Ranking minibinder variants against a DUF3024 domain-containing protein

The target is a DUF3024 domain-containing protein from Pseudomonadota, possibly just one domain of it.

Target sequence: MKWTNWILIQVDRLLPARRITIVEADTPPQKLPRRNLVLAREDNEDWAVAFRCPCGCGKRLELLLIEEANPNWSINISKEGKPTLHPSVWLKGGCKSHFWLRNGKIIWV

Starting binder sequence: NNNYLDEPLVFEEENLRLMIEAVEYILKELADYMTEEEREFLKRLLRKLKERKVTNRDLQRFDDVITKIMKRIEERQ

Predicted structure:
Amino acid sequence: MKWTNWILIQVDRLLPARRITIVEADTPPQKLPRRNLVLAREDNEDWAVAFRCPCGCGKRLELLLIEEANPNWSINISKEGKPTLHPSVWLKGGCKSHFWLRNGKIIWV
Amino acid sequence: NNNYLDEPLVFEEENLRLMIEAVEYILKELADYMTEEEREFLKRLLRKLKERKVTNRDLQRFDDVITKIMKRIEERQ
């Protein structure tokens, strides 16, 4: 299992950059794509982004984009639809994954 | 049988599906970065993934192949 996740992480480097889909809502949908991200945007306000943990554990990650949240994140989307998140994602439990998302690519710490 | 390399691997279903899709993508889109031998191995690997017959030996070879493919991509960019 651990070694199969390692292989998936290496394979991800060969796969296309992750893209983002925007939904008109204040909450991302419960059902997520396998690799891509879903951004909940309502009234020109970015609420949250959700995606599956890139380590292969299957965990749903939901990152709040609103300034009042603690923690919160910011997102930039390139003209090709490739997302960048700031700061890094560091899970304190479960798989304890630590990574950056830059231009649709996962960069592991 | 104590031969770790020949034991079949158990993938969780979502990871198996991702592996199948990934190998299909690699074969379709990255053909220019692999040798004929590597291509034939990946075709066999894809079949073994679908049949749930992939072993540790297969994955060790797969790791070597994707490392070489990544290197060739980097060298040509």
């Amino acid at each position: 299992m651990k070694w199969t996740n390692w292989i998936l992480i290496q394979v991800d480097r060969l796969l296309p950059a992750r893209r983002i889909t925007i939904v008109e809502a204040d909450t991302p949908p419960q059902k997520l794509p396998r690799r891509n991200l879903v951004l909940a945007r309502e009234d020109n306000e970015d609420w949250a982004v959700a995606f599956r943990c890139p380590c292969g554990c299957g965990k749903r990650l939901e990152l709040l984009l609103i300034e009042e949240a603690n923690p919160n994140w910011s997102i930039n989307i390139s003209k090709e639809g490739k997302p960048t998140l700031h700061p890094s994602v560091w899970l304190k439990g479960g798989c304890k994954s630590h990574f950056w998302l830059r231009n649709g690519k996962i960069i592991w710490v | 049988n104590n031969n770790y390399l020949d034991e079949p691997l158990v993938f969780e279903e979502e990871n198996l599906r991702l592996m199948i899709e990934a190998v299909e993508y690699i074969l379709k889109e990255l053909a220019d970065y692999m040798t004929e031998e590597e291509r034939e191995f990946l075709k066999r690997l894809l079949r073994k993934l679908k049949e749930r017959k992939v072993t540790n030996r297969d994955l060790q070879r797969f790791d070597d192949v994707i490392t070489k493919i990544m290197k060739r991509i980097e060298e040509r960019q």

All structures and outcomes described here come from computational predictions of the binding interface, and none is measured.

The first design changes the binder's tyrosine 4 to glutamate and alanine 22 to methionine, and its predicted grip on the target is far looser than before. Tyr4 is a loop residue without a lasting contact, whereas Ala22, in helix 1, sits against target Leu15. The variant cannot be placed reliably on the target. Crowding by the longer methionine is a plausible cause, though the edits are not separated.

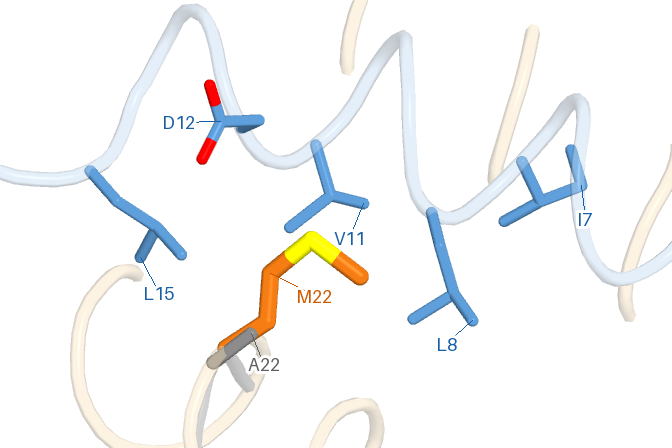
Alanine 22 to methionine, overlaid on the earlier pose, with the old side chain gray, the new one orange, and target Ile7, Leu8, Val11, Asp12 and Leu15 blue. These views use one predicted model apiece and draw its polar contacts as dashes; the text goes by what most predictions agree on, which may be fewer bonds.

For this binder, changing leucine 30 to isoleucine and methionine 70 to glutamine is predicted to hinder binding severely. Leu30 in helix 1 and Met70 in helix 3 both lie against target Leu14, and Met70 also meets target Arg13. No dependable arrangement emerges afterwards. Either isoleucine's earlier branching or glutamine's polar amide could disturb that packing.

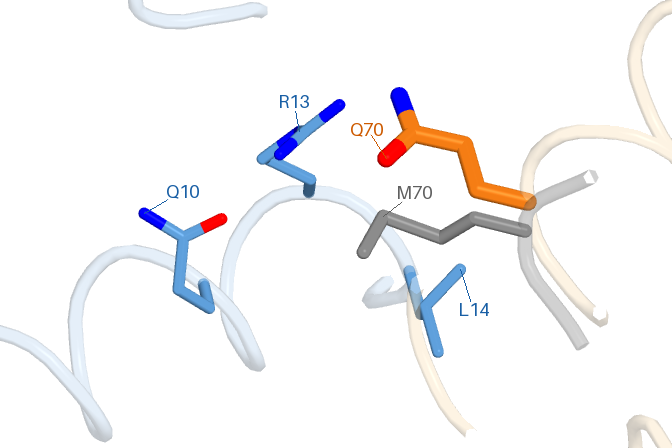
Methionine 70 to glutamine, beside target Gln10, Arg13 and Leu14.

Swapped into the starting binder, glutamate 7 to glutamine does not appreciably alter modelled binding. Neither side chain keeps in contact with the target from this loop position, so the charge seems to matter little. The edit is not kept.

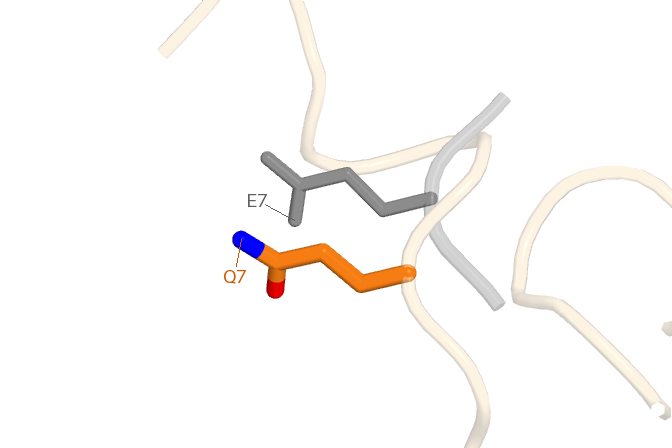
Glutamate 7 to glutamine, with no target residue near enough to draw.

What aspartate 63 to phenylalanine does to predicted binding is reduce it sharply. Asp63, in binder helix 3, rests against target Ile7. A hydrophobic ring might seem a natural partner for isoleucine, but the variant's position on the target becomes uncertain. The ring may simply be too large for the space.

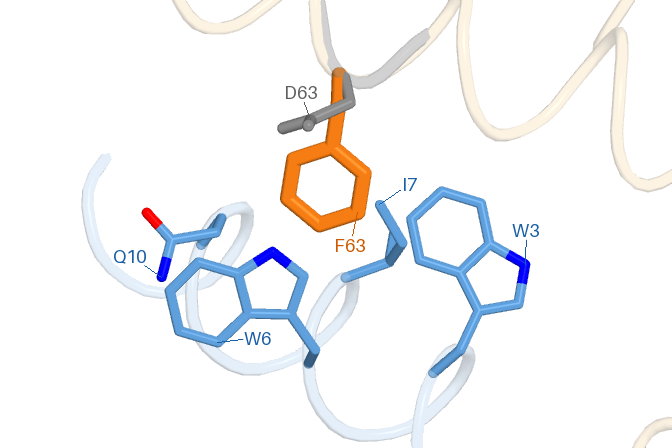
Aspartate 63 to phenylalanine, overlaid on the earlier pose near target Trp3, Trp6, Ile7 and Gln10.

Where tyrosine 25 goes to isoleucine and isoleucine 66 to leucine, the binder's computed affinity falls steeply. Tyr25 in helix 1 covers target Leu15 and Pro16, while Ile66 in helix 3 fits against target Gln10, Val11 and Leu14. Both replacements are hydrophobic, which suggests that shape matters too, but there is no trustworthy model of the new complex to show what shifts.

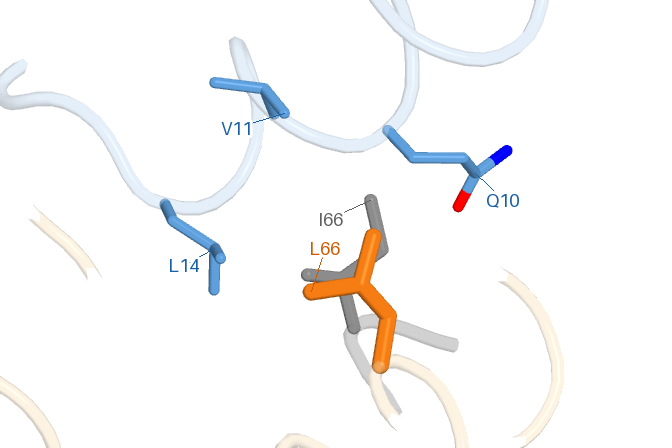
Isoleucine 66 to leucine, among target Gln10, Val11 and Leu14.

Predicted affinity following methionine 19 to isoleucine and isoleucine 69 to valine turns out lower. Both binder positions keep their partners: target Ile7 and Leu8 for residue 19 in helix 1, and target Leu14 for residue 69 in helix 3. Elsewhere, binder Glu14 loses its salt bridge to target Arg34, and binder Leu18 and Asp63 leave target Arg35 and Ile7, respectively. Binder Ala22 gains target Val11, and binder Leu59 gains target Ile7. The shorter side chains may let the helices settle differently, at a net cost.

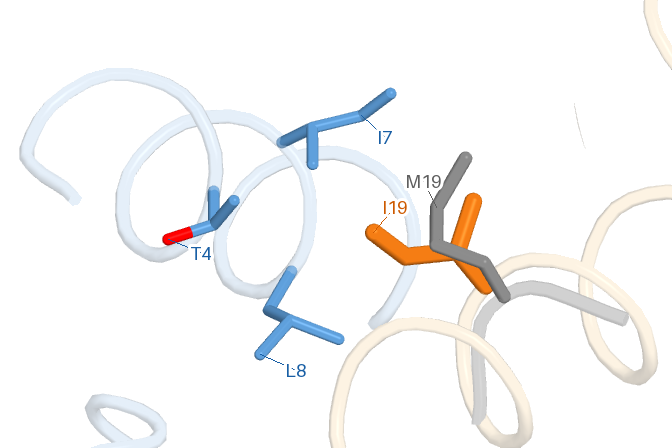
Methionine 19 to isoleucine, next to target Thr4, Ile7 and Leu8.

With glutamate 21 changed to leucine, the binder's modelled hold is much looser. From helix 1, Glu21 lies along target Arg34 and forms a salt bridge with it. Leucine offers a surface for packing but no charge, and the variant has no well-defined placement. The likely reading is that this target loop needs the charged partner.

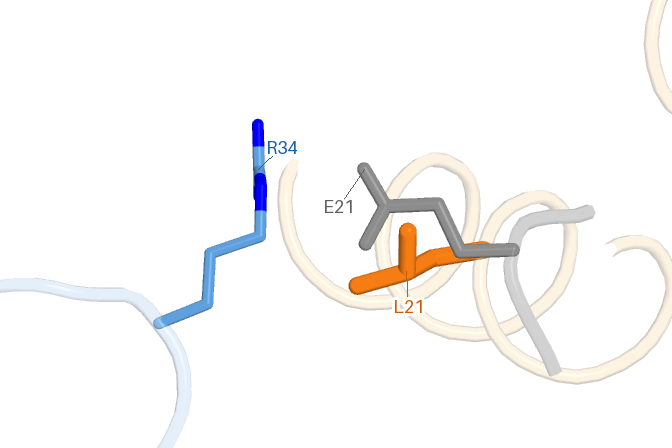
Glutamate 21 to leucine, beside target Arg34.

Changing glutamate 21 to glutamine together with aspartate 63 to tyrosine is expected to hinder binding greatly. Glutamine keeps the size of binder Glu21 but cannot make its salt bridge to target Arg34, and tyrosine puts a ring where binder Asp63 meets target Ile7. The new contacts cannot be read with confidence. Given the earlier single edits at these positions, either change could be responsible.

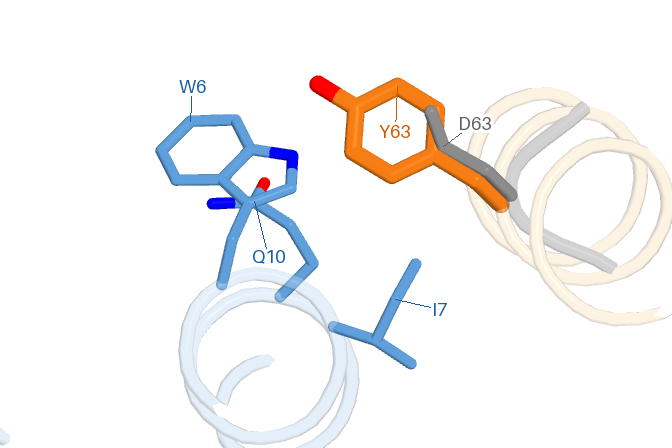
Aspartate 63 to tyrosine, overlaid on the earlier pose near target Trp6, Ile7 and Gln10.

Introduced into the starting binder, still the best design so far, glutamate 21 to histidine and tyrosine 25 to aspartate strongly impair predicted binding. Helix 1 gives up both the acid that pairs with target Arg34 and the ring over target Leu15 and Pro16, and no reliable complex results. A small, charged aspartate is probably a poor match for that nonpolar patch, although its share of the loss is unknown.

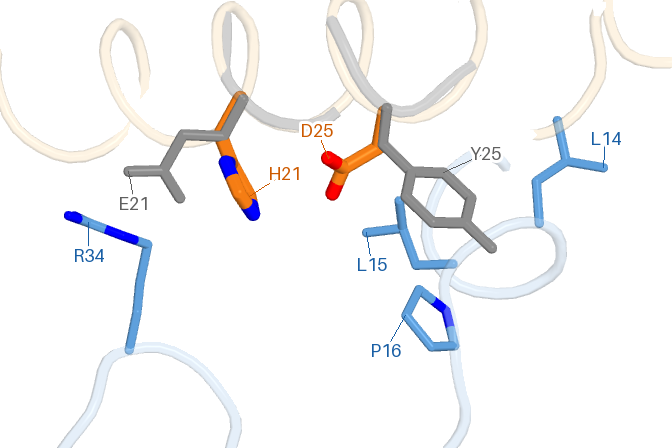
Tyrosine 25 to aspartate and glutamate 21 to histidine, overlaid on the earlier pose with target Leu14, Leu15, Pro16 and Arg34.

The effect of methionine 70 to arginine on computed binding is to improve it greatly. In binder helix 3, Arg70 lies against target Arg13 and Leu14 as methionine does, but brings a positive charge close to that of Arg13. Binder Leu18 also loses touch with target Leu8, so the contacts do not explain the gain. Perhaps arginine's long stem preserves the packing while its charged tip reaches water. This becomes the best design so far.

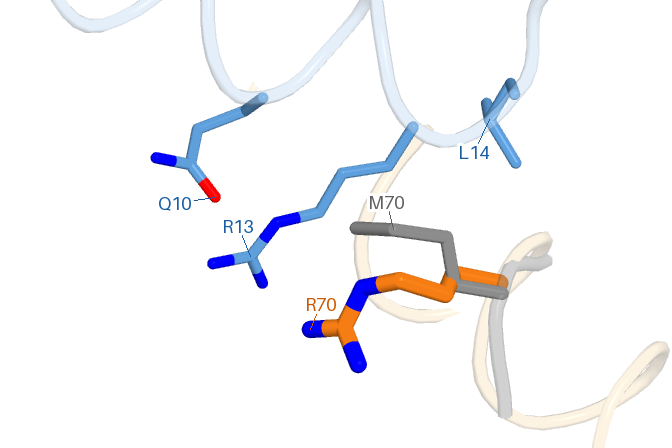
Methionine 70 to arginine, beside target Gln10, Arg13 and Leu14.

When tyrosine 4 to phenylalanine and lysine 53 to arginine are added to that design, predicted affinity climbs. Both are conservative edits in binder loops, one removing a hydroxyl and the other keeping a positive charge. Neither position steadily touches the target before or after, so the interface offers no explanation and neither edit can be credited alone. Both are carried forward with Arg70.

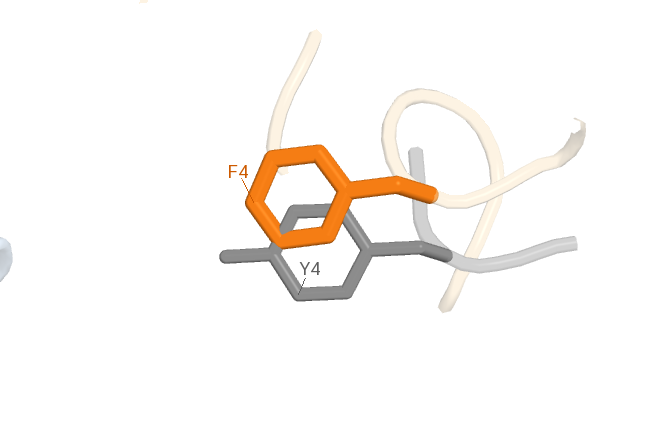
Tyrosine 4 to phenylalanine, with no target residue within drawing distance.

Modelled affinity after leucine 9 to valine and arginine 17 to glutamine comes out higher. In the best design so far, the binder's loop residue Leu9 rests on target Thr4, which the shorter valine only grazes. In helix 1, Arg17 lies against target Arg34, positive charge near positive charge, and glutamine keeps that contact while being neutral. Relief of repulsion is a reasonable inference, though the valine may contribute. Both edits join the best design so far.

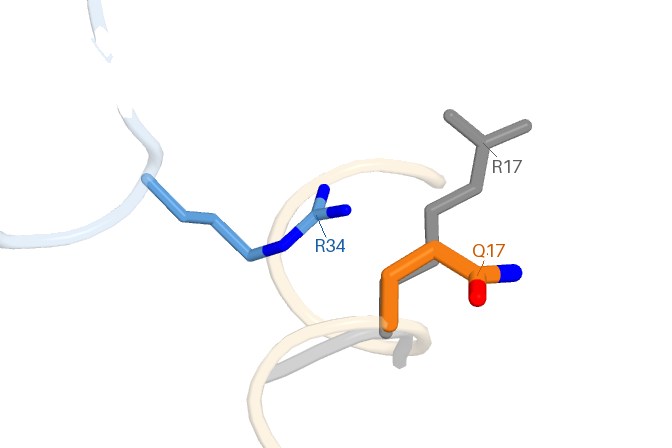
Arginine 17 to glutamine, alongside target Arg34.

The design with asparagine 15 to tryptophan and asparagine 56 to methionine has a looser predicted grip. In binder helix 1, Asn15 touches target Leu8 and Gly56 and hydrogen bonds to the Gly56 backbone. Tryptophan meets target Thr4 and Leu8, bonds to the Thr4 backbone, and holds Gly56 through its own backbone. In binder helix 3, Met56 replaces a hydrogen bond to target Trp3 with packing. Binder Glu14 gains contacts with target Gly58 and Arg52, including a salt bridge to the latter, while binder Asp63 leaves target Ile7. The added contacts apparently do not make up for what is lost, and neither edit is kept.

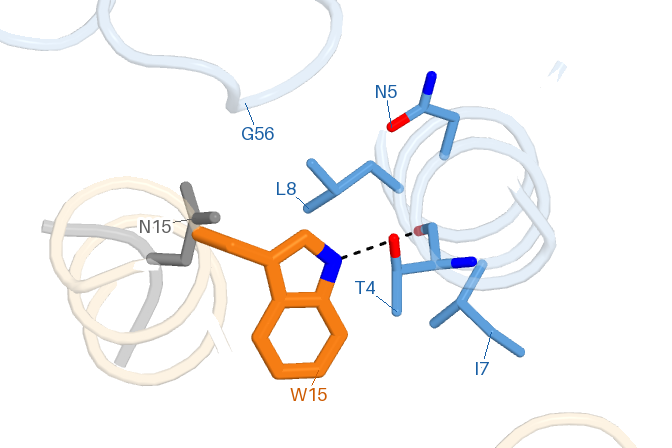
Asparagine 15 to tryptophan, among target Thr4, Asn5, Ile7, Leu8 and Gly56.

For this binder, glutamate 12 to glutamine with leucine 18 to lysine is computed to hinder binding badly. The loop residue Glu12 forms a salt bridge with target Lys2, and Leu18 in helix 1 nestles against target Leu8, Arg34 and Arg35. The variant finds no convincing seat on the target. A lysine beside those arginines would plausibly be repelled, but the lost acid could matter as well.

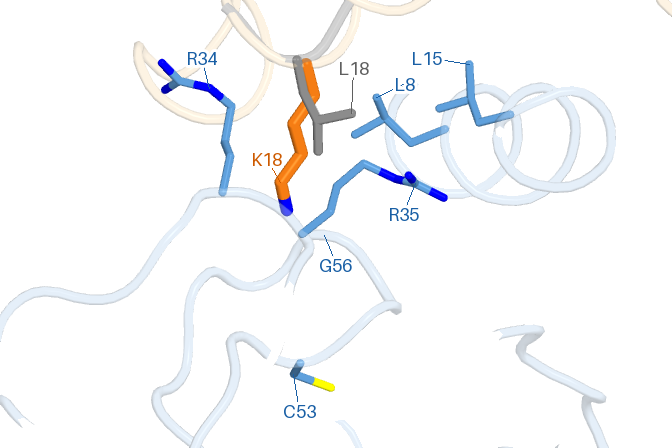
Leucine 18 to lysine, overlaid on the earlier pose near target Leu8, Leu15, Arg34 and Arg35.

Put into the best design so far, tyrosine 25 to leucine and isoleucine 26 to valine heavily impair expected binding. These neighbours in binder helix 1 cover a nonpolar stretch, Tyr25 on target Leu15 and Pro16, and Ile26 on target Leu14. Shrinking both may leave it poorly covered, though the resulting model is too uncertain to show this.

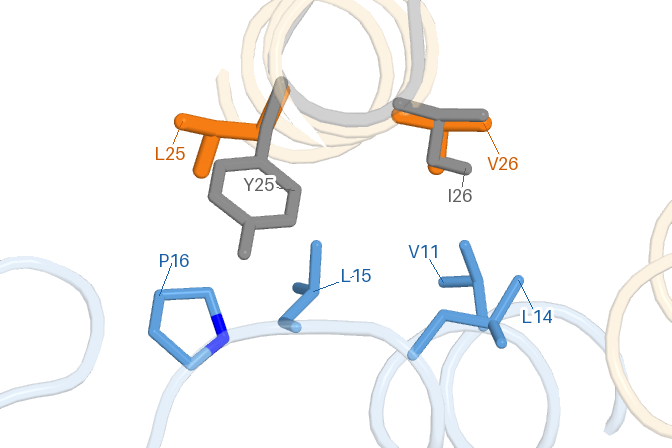
Tyrosine 25 to leucine and isoleucine 26 to valine, overlaid on the earlier pose with target Val11, Leu14, Leu15 and Pro16.

What glutamate 12 to aspartate and glutamate 14 to glutamine do to predicted binding is essentially nothing. In the binder's loop, the shorter Asp12 loses the salt bridge to target Lys2 and just brushes target Gly56. In helix 1, Gln14 trades the salt bridge with target Arg34 for a hydrogen bond and adds packing against target Arg52. These bridges seem replaceable, which points, without proof, to binder Lys18 as the trouble in the earlier pair. The edits are not carried forward.

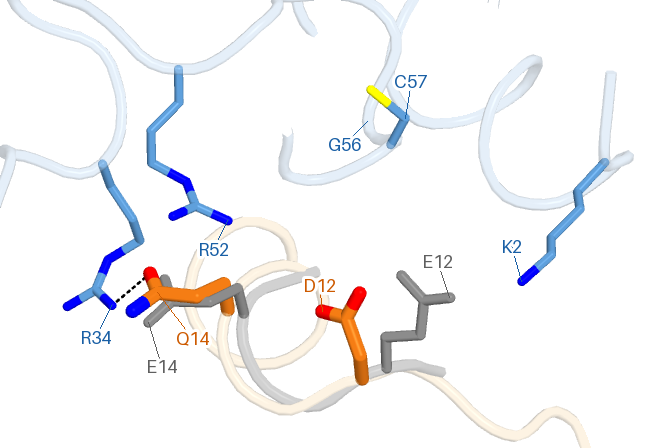
Glutamate 14 to glutamine and glutamate 12 to aspartate, with target Lys2, Arg34, Arg52, Gly56 and Cys57.

Where tyrosine 25 to leucine is made alone, the binder's modelled affinity drops a long way. Leucine still reaches target Pro16 but no longer target Leu15. Further along helix 1, Leu18 loses target Arg34 and Ala22 loses target Val11. The broad ring therefore seems to span the patch and help seat the helix, and its removal could suffice to explain the earlier result with valine at binder position 26.

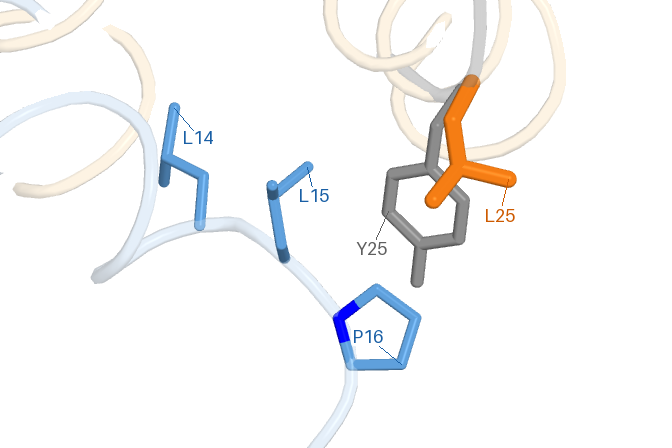
Tyrosine 25 to leucine, next to target Leu14, Leu15 and Pro16.

The highest-ranked design overall carries tyrosine 4 to phenylalanine, leucine 9 to valine, arginine 17 to glutamine, lysine 53 to arginine and methionine 70 to arginine. It is predicted to bind far better than the start, and its interface is modelled with confidence.

Final binder sequence: NNNFLDEPVVFEEENLQLMIEAVEYILKELADYMTEEEREFLKRLLRKLKERRVTNRDLQRFDDVITKIRKRIEERQ

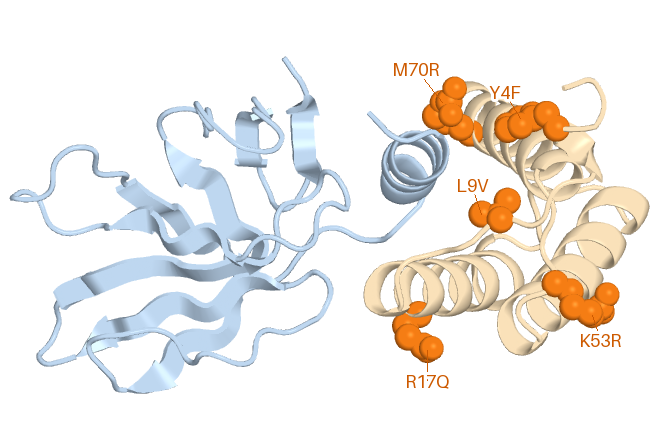
The whole final complex, with the target pale blue, the binder pale orange and the side chains that differ from the start as orange spheres.

The predictions favor a binder that lays helices 1 and 3 over the target's nonpolar surface from Ile7 to Pro16. Binder Met19 and Phe62 cover target Ile7, Leu8 and Val11 between them, while binder Ile26, Leu30, Ile66 and Ile69 gather around target Leu14. The clearest packing preference is for tyrosine at binder position 25, spanning target Leu15 and Pro16. Paired edits suggest, less firmly, keeping binder Ala22 small, Leu18 hydrophobic and the other packing residues in their present shapes.

Around that core, the predictions favor glutamate at binder position 21 to pair with target Arg34, probably a neutral side chain at 17, and arginine at 70 against target Arg13 and Leu14. The binder's hydrogen-bonding Asn15 and Asn56 are together preferred to the bulkier pair tried, whereas positions 12 and 14 tolerate conservative polar changes. The things to avoid are an aromatic ring at binder position 63, a smaller side chain at 25, loss of the acid at 21 and, more tentatively, positive charge at 17 or 18, facing the target's Arg34 and Arg35 loop.